# Side-chain changes in an antibody Fv against a putative Se/S carrier protein

The target is the putative Se/S carrier protein-like domain-containing protein from Oscillospiraceae.

Target sequence (residues cited without a prefix): MKKTYIAMTSITYAYKAKTLFERNGIHCDVIRTPKNLGSGCGYSVAVRASSEQALALLDKHNIPHKSSYEI

Starting Fv (heavy chain H: and light chain L:, each numbered sequentially): VH: DVQLQESGPGLVKPSQSLSLTCTVTGYSITSANWWNWIRQFPGNKLEWMGYISAGGSTYYNPSLKSRISITRDTSKNQFFLQLNSVTTEDTATYYCAILDQTKDYWGQGTLVTVSA VL: DIVLTQSPTIMSVSPGEKVTLTCSASSSVSSSDLYWYQQKPGSSPKVWIYSASKLASGVPARFSGSGSGTSYSLTISSMEAEDAASYFCLQDYSYPLTFGGGTKLELK

This is the structural model for those sequences.
Amino acid sequence: MKKTYIAMTSITYAYKAKTLFERNGIHCDVIRTPKNLGSGCGYSVAVRASSEQALALLDKHNIPHKSSYEI
Amino acid sequence: DVQLQESGPGLVKPSQSLSLTCTVTGYSITSANWWNWIRQFPGNKLEWMGYISAGGSTYYNPSLKSRISITRDTSKNQFFLQLNSVTTEDTATYYCAILDQTKDYWGQGTLVTVSA
Amino acid sequence: DIVLTQSPTIMSVSPGEKVTLTCSASSSVSSSDLYWYQQKPGSSPKVWIYSASKLASGVPARFSGSGSGTSYSLTISSMEAEDAASYFCLQDYSYPLTFGGGTKLELK
């Protein structure tokens, strides 16, 4: 299953995103943005879904986000 | 380099709880990844039991219903398996693991026998 | 649950022969989420092939993987003694993660 990292605008929105993903049966996690991928103090969600699926769900529910990276 | 090692009692009586520890060195369990428990039965069948995420969220195999609990102690860099109400069918080798796409990290495994 | 079926349970092969191991899924699996593991006695499983066809680091070039949908295979072009092991397929397409029952590959 694809793993997508999505930088979030705040920790509050990171946890809102987590709640949304879990309600839709998508495994996810709130982590600190890895130092080598960001500015260091932010929060990201790690999502077990494609970036297309994950971002579409966030956008549908008006949860703001920053850049994403799929692996 | 990342190393995982299972520990715990090798013998458990039926109806009791099975409790195991995975000790992780070389990487923080809160940094990233999903930290898995997997067991291998006599006859070699493998079963994914569940995982705990770096943020502490848990996800379980439905086949284990409400018998399974995965927890952690981040100050010791350890995560734990508890399986309640065990029977002889729970006799297996238990592994902790990171299942990453190109490279996995597995412990050596620990045999747990459920016997009167 | 997606059931992965591997048959036969045991296969005996002479050195130098071509080996094909199969893994059938009860419903379609993305090839990017299909893995093969090798396990020798006394050791934990090791990822051998990922994304159905990509060799893990250190895996000899005589190994290959192929397939899509519900049918996947692992091939050894020429059997070597060190290839005797159990081989498992794994899907990480849908939860729970599921393994095939394994094929024990023996040197004849």
């Amino acid at each position: 299953m694809k793993k997508t990292y999505i930088a979030m605008t705040s920790i509050t929105y990171a946890y809102k995103a987590k709640t949304l993903f879990e309600r839709n049966g998508i495994h996810c996690d709130v982590i600190r943005t890895p130092k080598n991928l960001g500015s260091g103090c932010g929060y990201s969600v790690a999502v077990r879904a494609s970036s297309e699926q994950a971002l579409a769900l966030l956008d549908k529910h008006n949860i703001p986000h920053k850049s994403s990276y799929e692996i | 380099d990342v190393q995982l090692q299972e520990s715990g009692p090798g013998l458990v009586k039926p109806s009791q709880s099975l409790s195991l520890t995975c000790t992780v060195t070389g990487y923080s369990i809160t940094s990233a990844n999903w930290w898995n428990w997997i067991r291998q039965f006599p006859g070699n069948k493998l079963e994914w039991m569940g995982y705990i995420s770096a943020g502490g969220s848990t996800y379980y195999n439905p086949s284990l219903k409400s018998r399974i609990s995965i927890t952690r102690d981040t100050s010791k860099n350890q995560f734990f398996l508890q399986l309640n109400s065990v029977t002889t069918e729970d006799t297996a080798t238990y592994y902790c693991a990171i299942l990453d796409q190109t490279k996995d990290y597995w412990g050596q495994g620990t045999l747990v026998t459920v016997s009167a | 649950d997606i059931v992965l079926t591997q048959s036969p349970t045991i296969m005996s092969v002479s050195p130098g022969e071509k080996v094909t191991l199969t893994c059938s899924a009860s419903s379609s699996v993305s090839s990017s989420d299909l893995y093969w593991y090798q396990q020798k006695p006394g050791s934990s499983p090791k990822v051998w092939i990922y994304s159905a066809s990509k060799l893990a680091s250190g895996v000899p070039a005589r190994f290959s993987g192929s397939g899509s949908g519900t049918s996947y295979s692992l091939t050894i072009s020429s059997m070597e003694a060190e290839d005797a092991a159990s081989y498992f397929c794994l899907q990480d397409y849908s939860y729970p993660l599921t393994f095939g029952g394994g094929t024990k590959l023996e040197l004849k």

All structures and effects on binding described here come from computational prediction, not from laboratory measurement.

Design 1. Scoring of H:S53D against the target places it far below the parent, here the starting Fv, in predicted binding. In CDR-H2, H:S53 lies against D29 and hydrogen bonds to it, whereas the variant has no reliable binding pose. The aspartate probably sets one negative charge against another.

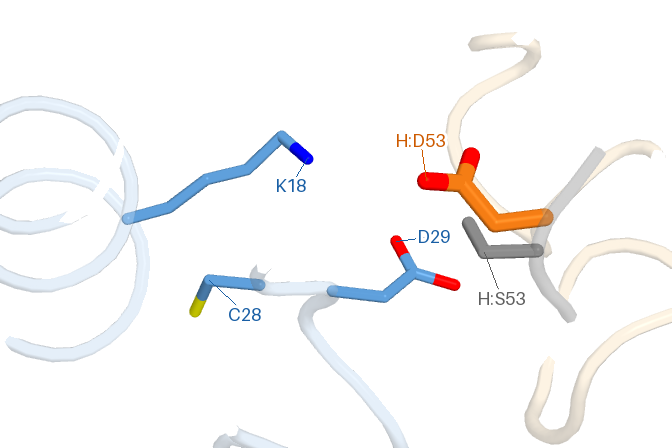
H:S53D with target K18, C28 and D29, showing the old side chain in gray, the new one in orange and target residues in blue. Dashes in these pictures mark polar contacts in a single prediction; the text follows the consensus of the predictions, so the two can differ.

Design 2. The binder carries H:W34F, and predicted affinity decreases relative to the parent. This CDR-H1 tryptophan rests against K3, A46 and R48. The variant's placement is uncertain, but a smaller ring plausibly covers less of that surface.

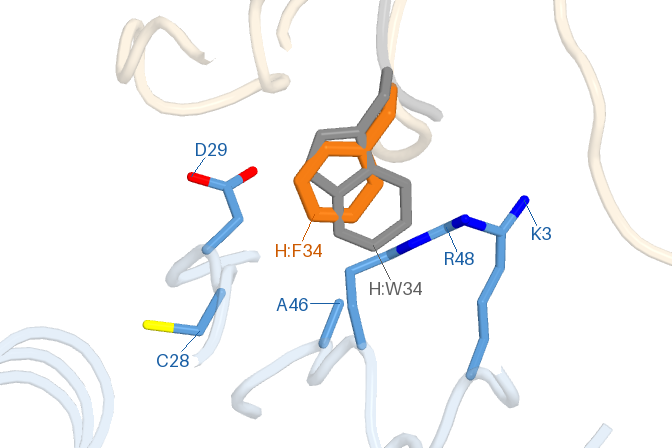
H:W34F with target K3, C28, D29, A46 and R48.

Design 3. The H:Q101D variant should bind much more tightly than the parent, according to the model. In CDR-H3, the glutamine only grazes M1 and I71, while the aspartate sits against M1 and hydrogen bonds to its backbone. Elsewhere, H:L99 gains contact with M1, and K2 gains a hydrogen bond with L:S32 and a salt bridge with L:D33. H:Y51 loses its hydrogen bond and packing with R48, and H:Y59 its hydrogen bond to E22. A short acidic side chain may suit the positively charged N-terminal end of the target well enough to outweigh these losses. This design becomes the parent.

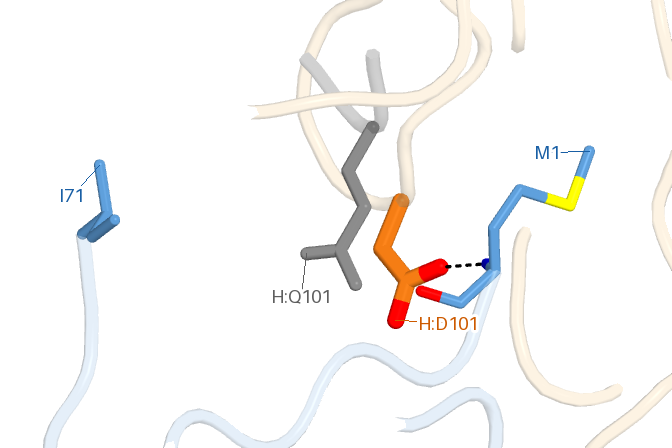
H:Q101D with target M1 and I71.

Design 4. Together, H:A32V and H:Y59K are predicted to strongly disfavor binding. In the parent, H:A32 of CDR-H1 brushes Y5, I31 and I71, and H:Y59 of CDR-H2 leans on H27. The variant yields no dependable complex. Valine may crowd its site, or lysine may be a poor substitute for the ring, but the effects cannot be separated.

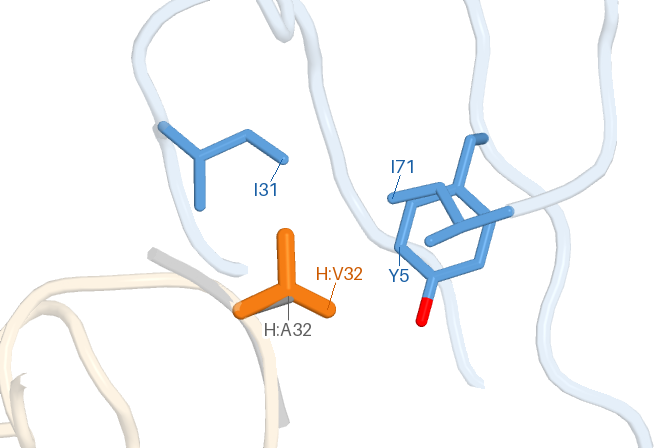
H:A32V with target Y5, I31 and I71.

Design 5. With L:S32W, the binder likely ranks far below the parent. The CDR-L1 serine hydrogen bonds to K2, and the model cannot place the variant with confidence. A bulky indole presumably forfeits that bond and fits poorly beside the lysine.

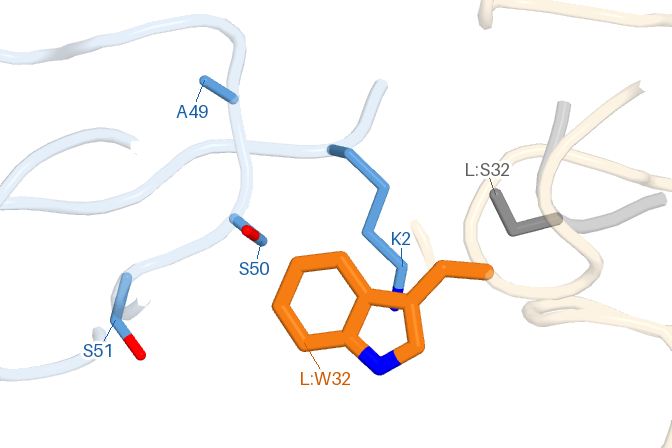
L:S32W with target K2, A49, S50 and S51.

Design 6. Scoring of H:W34F with L:S32Y puts the pair far below the parent in predicted binding. In the parent, H:W34 covers K3, C28, D29, A46 and R48, and L:S32 bonds to K2; the variant's contacts are unresolved. H:W34F alone is unfavorable in the starting Fv and probably contributes here, but the tyrosine's share is unknown.

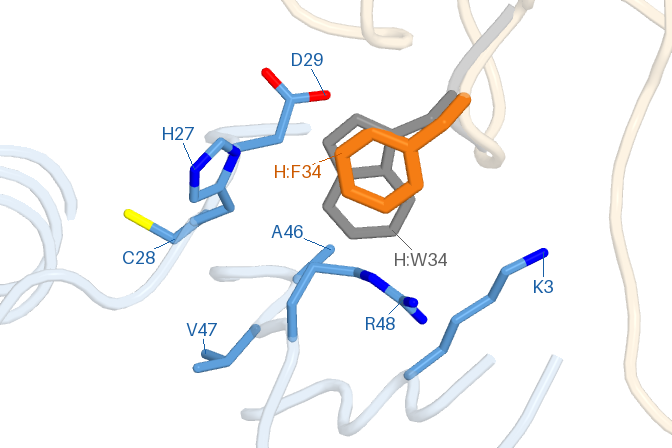
H:W34F laid onto the parent's pose, with target residues including K3, D29, A46 and R48.

Design 7. The binder carries H:Y51L, and computed affinity falls sharply relative to the parent. This CDR-H2 tyrosine both packs against H27 and hydrogen bonds to it. Leucine has neither ring nor hydroxyl, which may be why no convincing pose emerges.

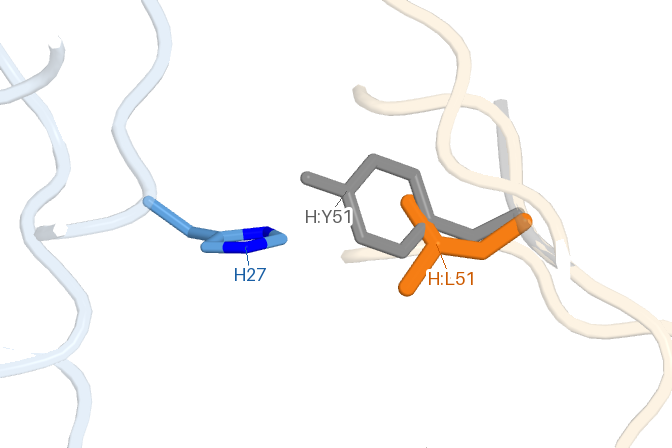
H:Y51L laid onto the parent's pose, with target H27.

Design 8. The H:K103R variant is expected to bind more tightly than the parent. Neither lysine nor arginine at this CDR-H3 position touches the target consistently, and the only other difference is that H:W34 loses contact with C28. The contacts do not explain the gain. The change is carried forward alongside H:Q101D.

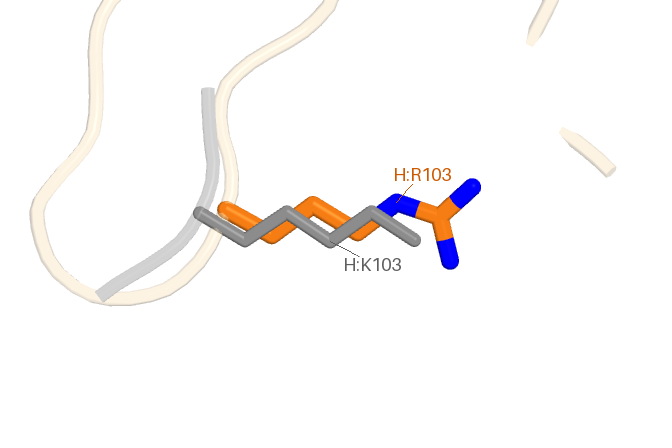
H:K103R, with no target residue close enough to be drawn.

Design 9. H:Y51T, within CDR-H2, strongly disfavors binding in the model. The parent's tyrosine still lies against H27 and bonds to it, while the variant has no settled position. Threonine keeps a hydroxyl, but on a much shorter side chain. Taken with the leucine result, this suggests that the site needs the reach and flat surface of the ring.

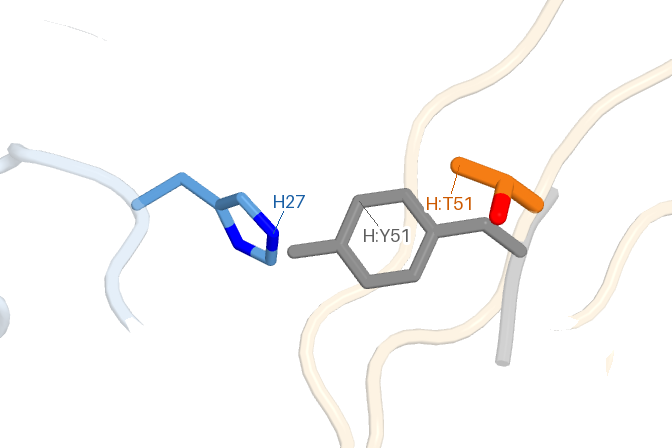
H:Y51T with target H27.

Design 10. With H:L99Y, the binder likely ranks far behind the parent. This CDR-H3 leucine packs against M1 and uses its backbone to hydrogen bond to K3. The variant cannot be placed reliably, perhaps because a larger, rigid ring does not fit beside the methionine.

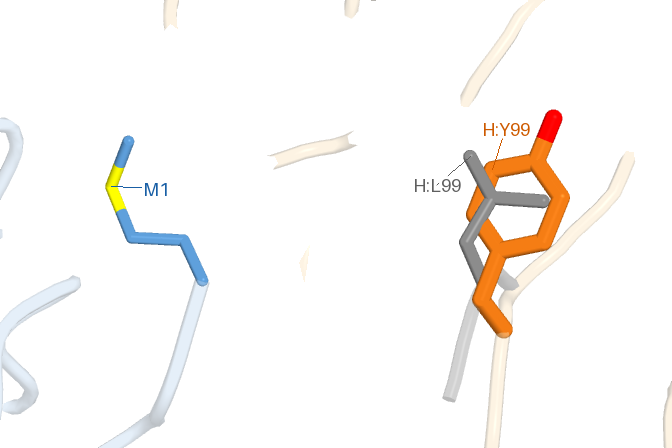
H:L99Y with target M1.

Design 11. Scoring of H:S53Y places its predicted binding far below the parent's. The change removes the serine that bonds to D29 and leaves the complex ill-defined. As aspartate also fares badly here, the position appears to need a side chain that is both small and uncharged.

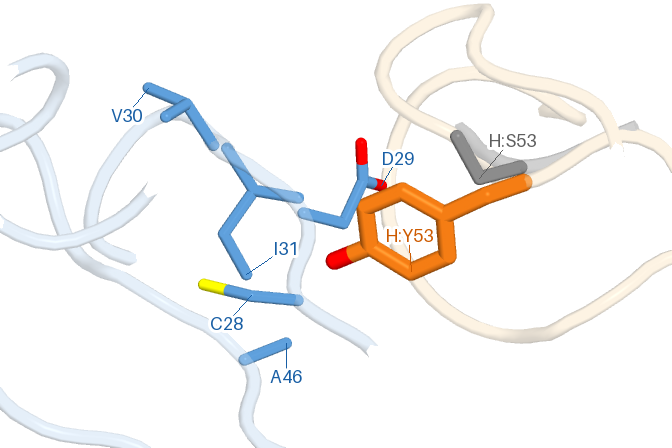
H:S53Y laid onto the parent's pose, with target C28, D29, V30, I31 and A46.

Design 12. The binder carries L:Y95H, and modelled affinity drops steeply relative to the parent. The CDR-L3 tyrosine rests on H27, and no trustworthy contacts can be assigned to its replacement. Histidine is aromatic but smaller and more polar, so it may pack less well there.

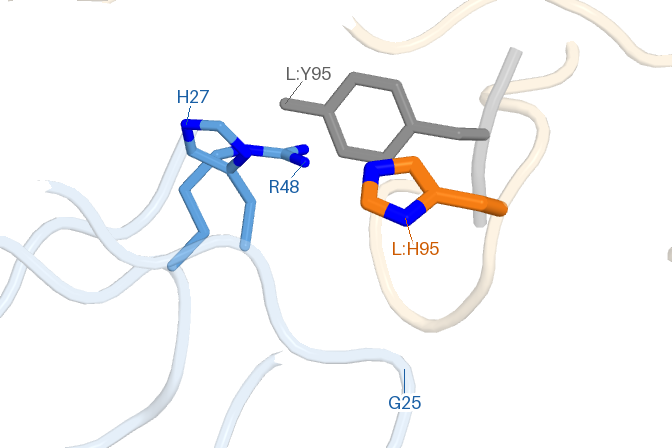
L:Y95H with target G25, H27 and R48.

Design 13. The H:G56R variant is expected to bind much less tightly than the parent. The CDR-H2 glycine only skims D29, and the variant's pose is uncertain, so direct contacts explain little. Glycine may allow a turn that positions neighboring H:A54 and H:G55, whose backbones bond to D29 in the starting Fv.

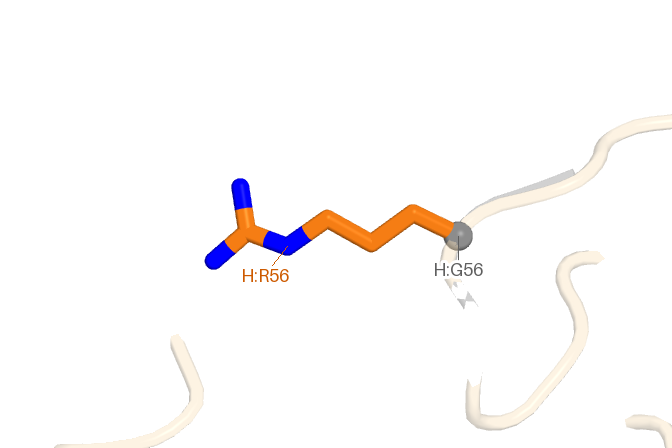
H:G56R, with no target residue near enough to be shown.

Design 14. Together, H:N33D and H:I98V are predicted to favor binding. In CDR-H1, the hydrogen bond from H:N33 to K3 becomes a salt bridge from H:D33. In CDR-H3, H:V98 makes only marginal contact with K3, as the isoleucine does in the parent. Adding a complementary charge with little change in shape is a plausible source of the gain, although neither change is tested alone. Both are carried forward.

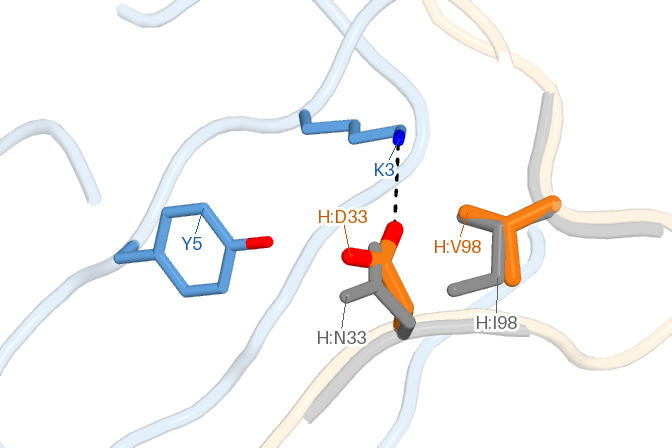
H:N33D and H:I98V with target K3 and Y5.

Design 15. With H:W34L, the binder likely ranks far below the parent. The tryptophan spans K3, D29, A46 and R48, whereas the leucine variant finds no clear pose. Phenylalanine is also unfavorable here, suggesting that the breadth of the indole matters beyond its hydrophobicity.

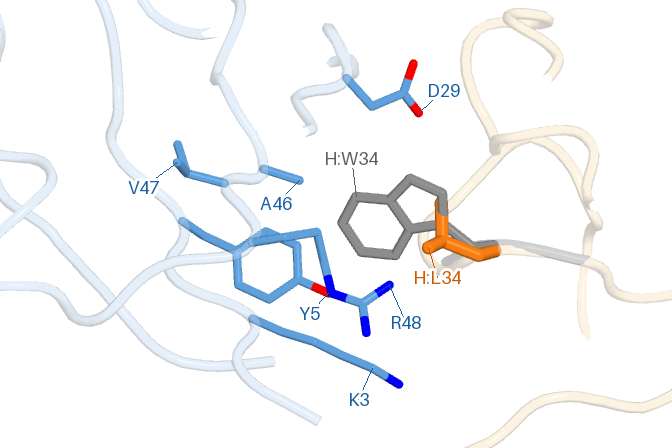
H:W34L laid onto the parent's pose, with target K3, Y5, D29, A46, V47 and R48.

Design 16. Scoring of L:D92L leaves it far beneath the parent in predicted binding. This CDR-L3 aspartate touches M1 and forms a salt bridge with R48. The variant's interface is unresolved, but leucine cannot pair with the arginine's charge, which probably accounts for the decline.

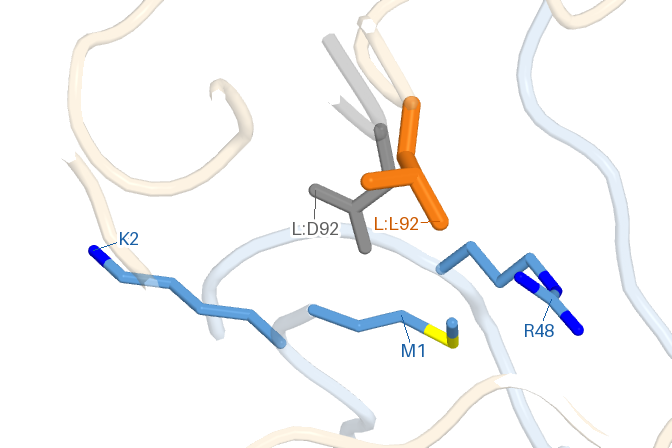
L:D92L with target M1, K2 and R48.

Design 17. The binder carries H:D100R and L:S32L, and predicted affinity is greatly reduced relative to the parent. The changes remove a CDR-H3 salt bridge to K3 and the serine's hydrogen bond to K2, and no credible complex results. Arginine may repel K3, and the leucine side chain cannot hydrogen bond, but neither change can be singled out.

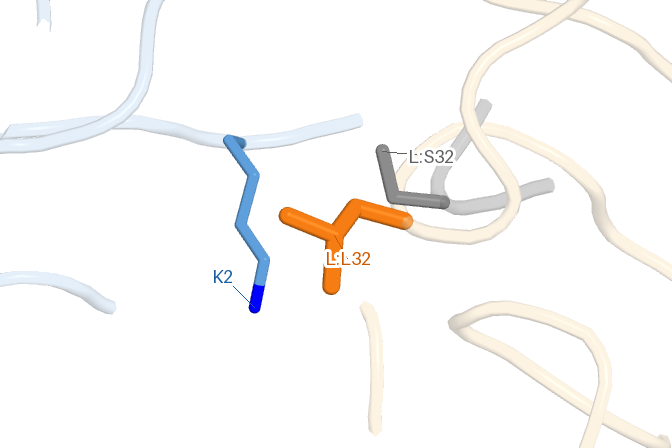
L:S32L with target K2.

Design 18. The variant with H:D101S and L:Y95L is expected to bind far more weakly than the parent. In the parent, H:D101 bonds to the M1 backbone, while L:Y95 lies on H27 and hydrogen bonds to R48. The variant has no dependable pose, which could reflect the missing charge, the missing phenol ring or both.

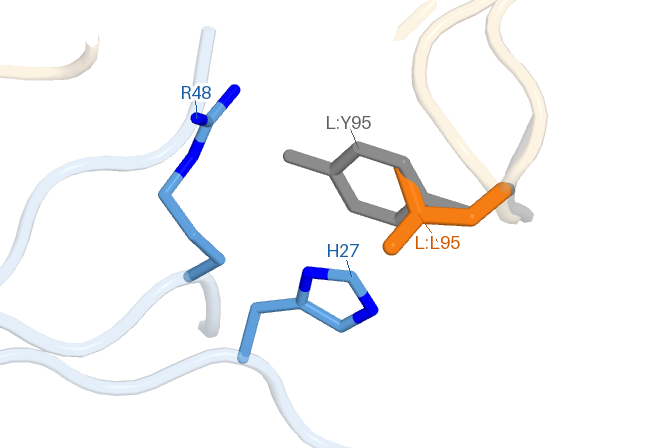
L:Y95L laid onto the parent's pose, with target H27 and R48.

Design 14 is the best overall, carrying H:N33D, H:I98V, H:Q101D and H:K103R. Its predicted binding is far better than that of the starting Fv, and its interface is modelled with confidence.

Final sequence: VH: DVQLQESGPGLVKPSQSLSLTCTVTGYSITSADWWNWIRQFPGNKLEWMGYISAGGSTYYNPSLKSRISITRDTSKNQFFLQLNSVTTEDTATYYCAVLDDTRDYWGQGTLVTVSA VL: DIVLTQSPTIMSVSPGEKVTLTCSASSSVSSSDLYWYQQKPGSSPKVWIYSASKLASGVPARFSGSGSGTSYSLTISSMEAEDAASYFCLQDYSYPLTFGGGTKLELK

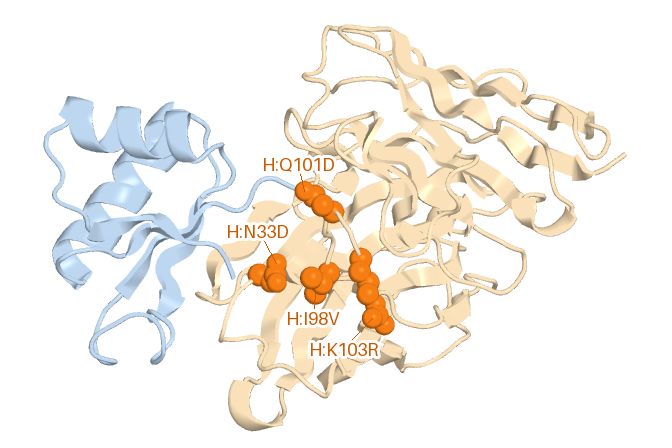
The whole final complex, with the target in pale blue, the binder in pale orange and side chains that differ from the start as orange spheres.

The predictions favor acidic and small polar side chains around the target's N-terminal end. H:D101 bonds to the M1 backbone, H:D33 and H:D100 pair with K3, and L:S32 and L:D33 hold K2. H:L99, L:Y35 and L:D92 pack around M1, with L:D92 also pairing with R48. Arginine is preferred to lysine at H:103, for no evident reason at the interface.

Across the rest of the site, the predictions favor large aromatics beside a compact CDR-H2 loop. Tryptophan at H:34 covers K3, D29, A46 and R48, and tyrosines at H:51, H:59 and L:95 gather around H27. Near D29, the preference is for serine at H:53 and glycine at H:56.

The predictions argue against shrinking H:W34, H:Y51 or L:Y95, adding bulk at H:S53, H:G56, H:L99 or L:S32, placing an acid against D29, and removing the acid that faces R48. Replacing H:Y59 or reversing the charge at H:D100 also looks unfavorable, although that evidence comes only from paired changes.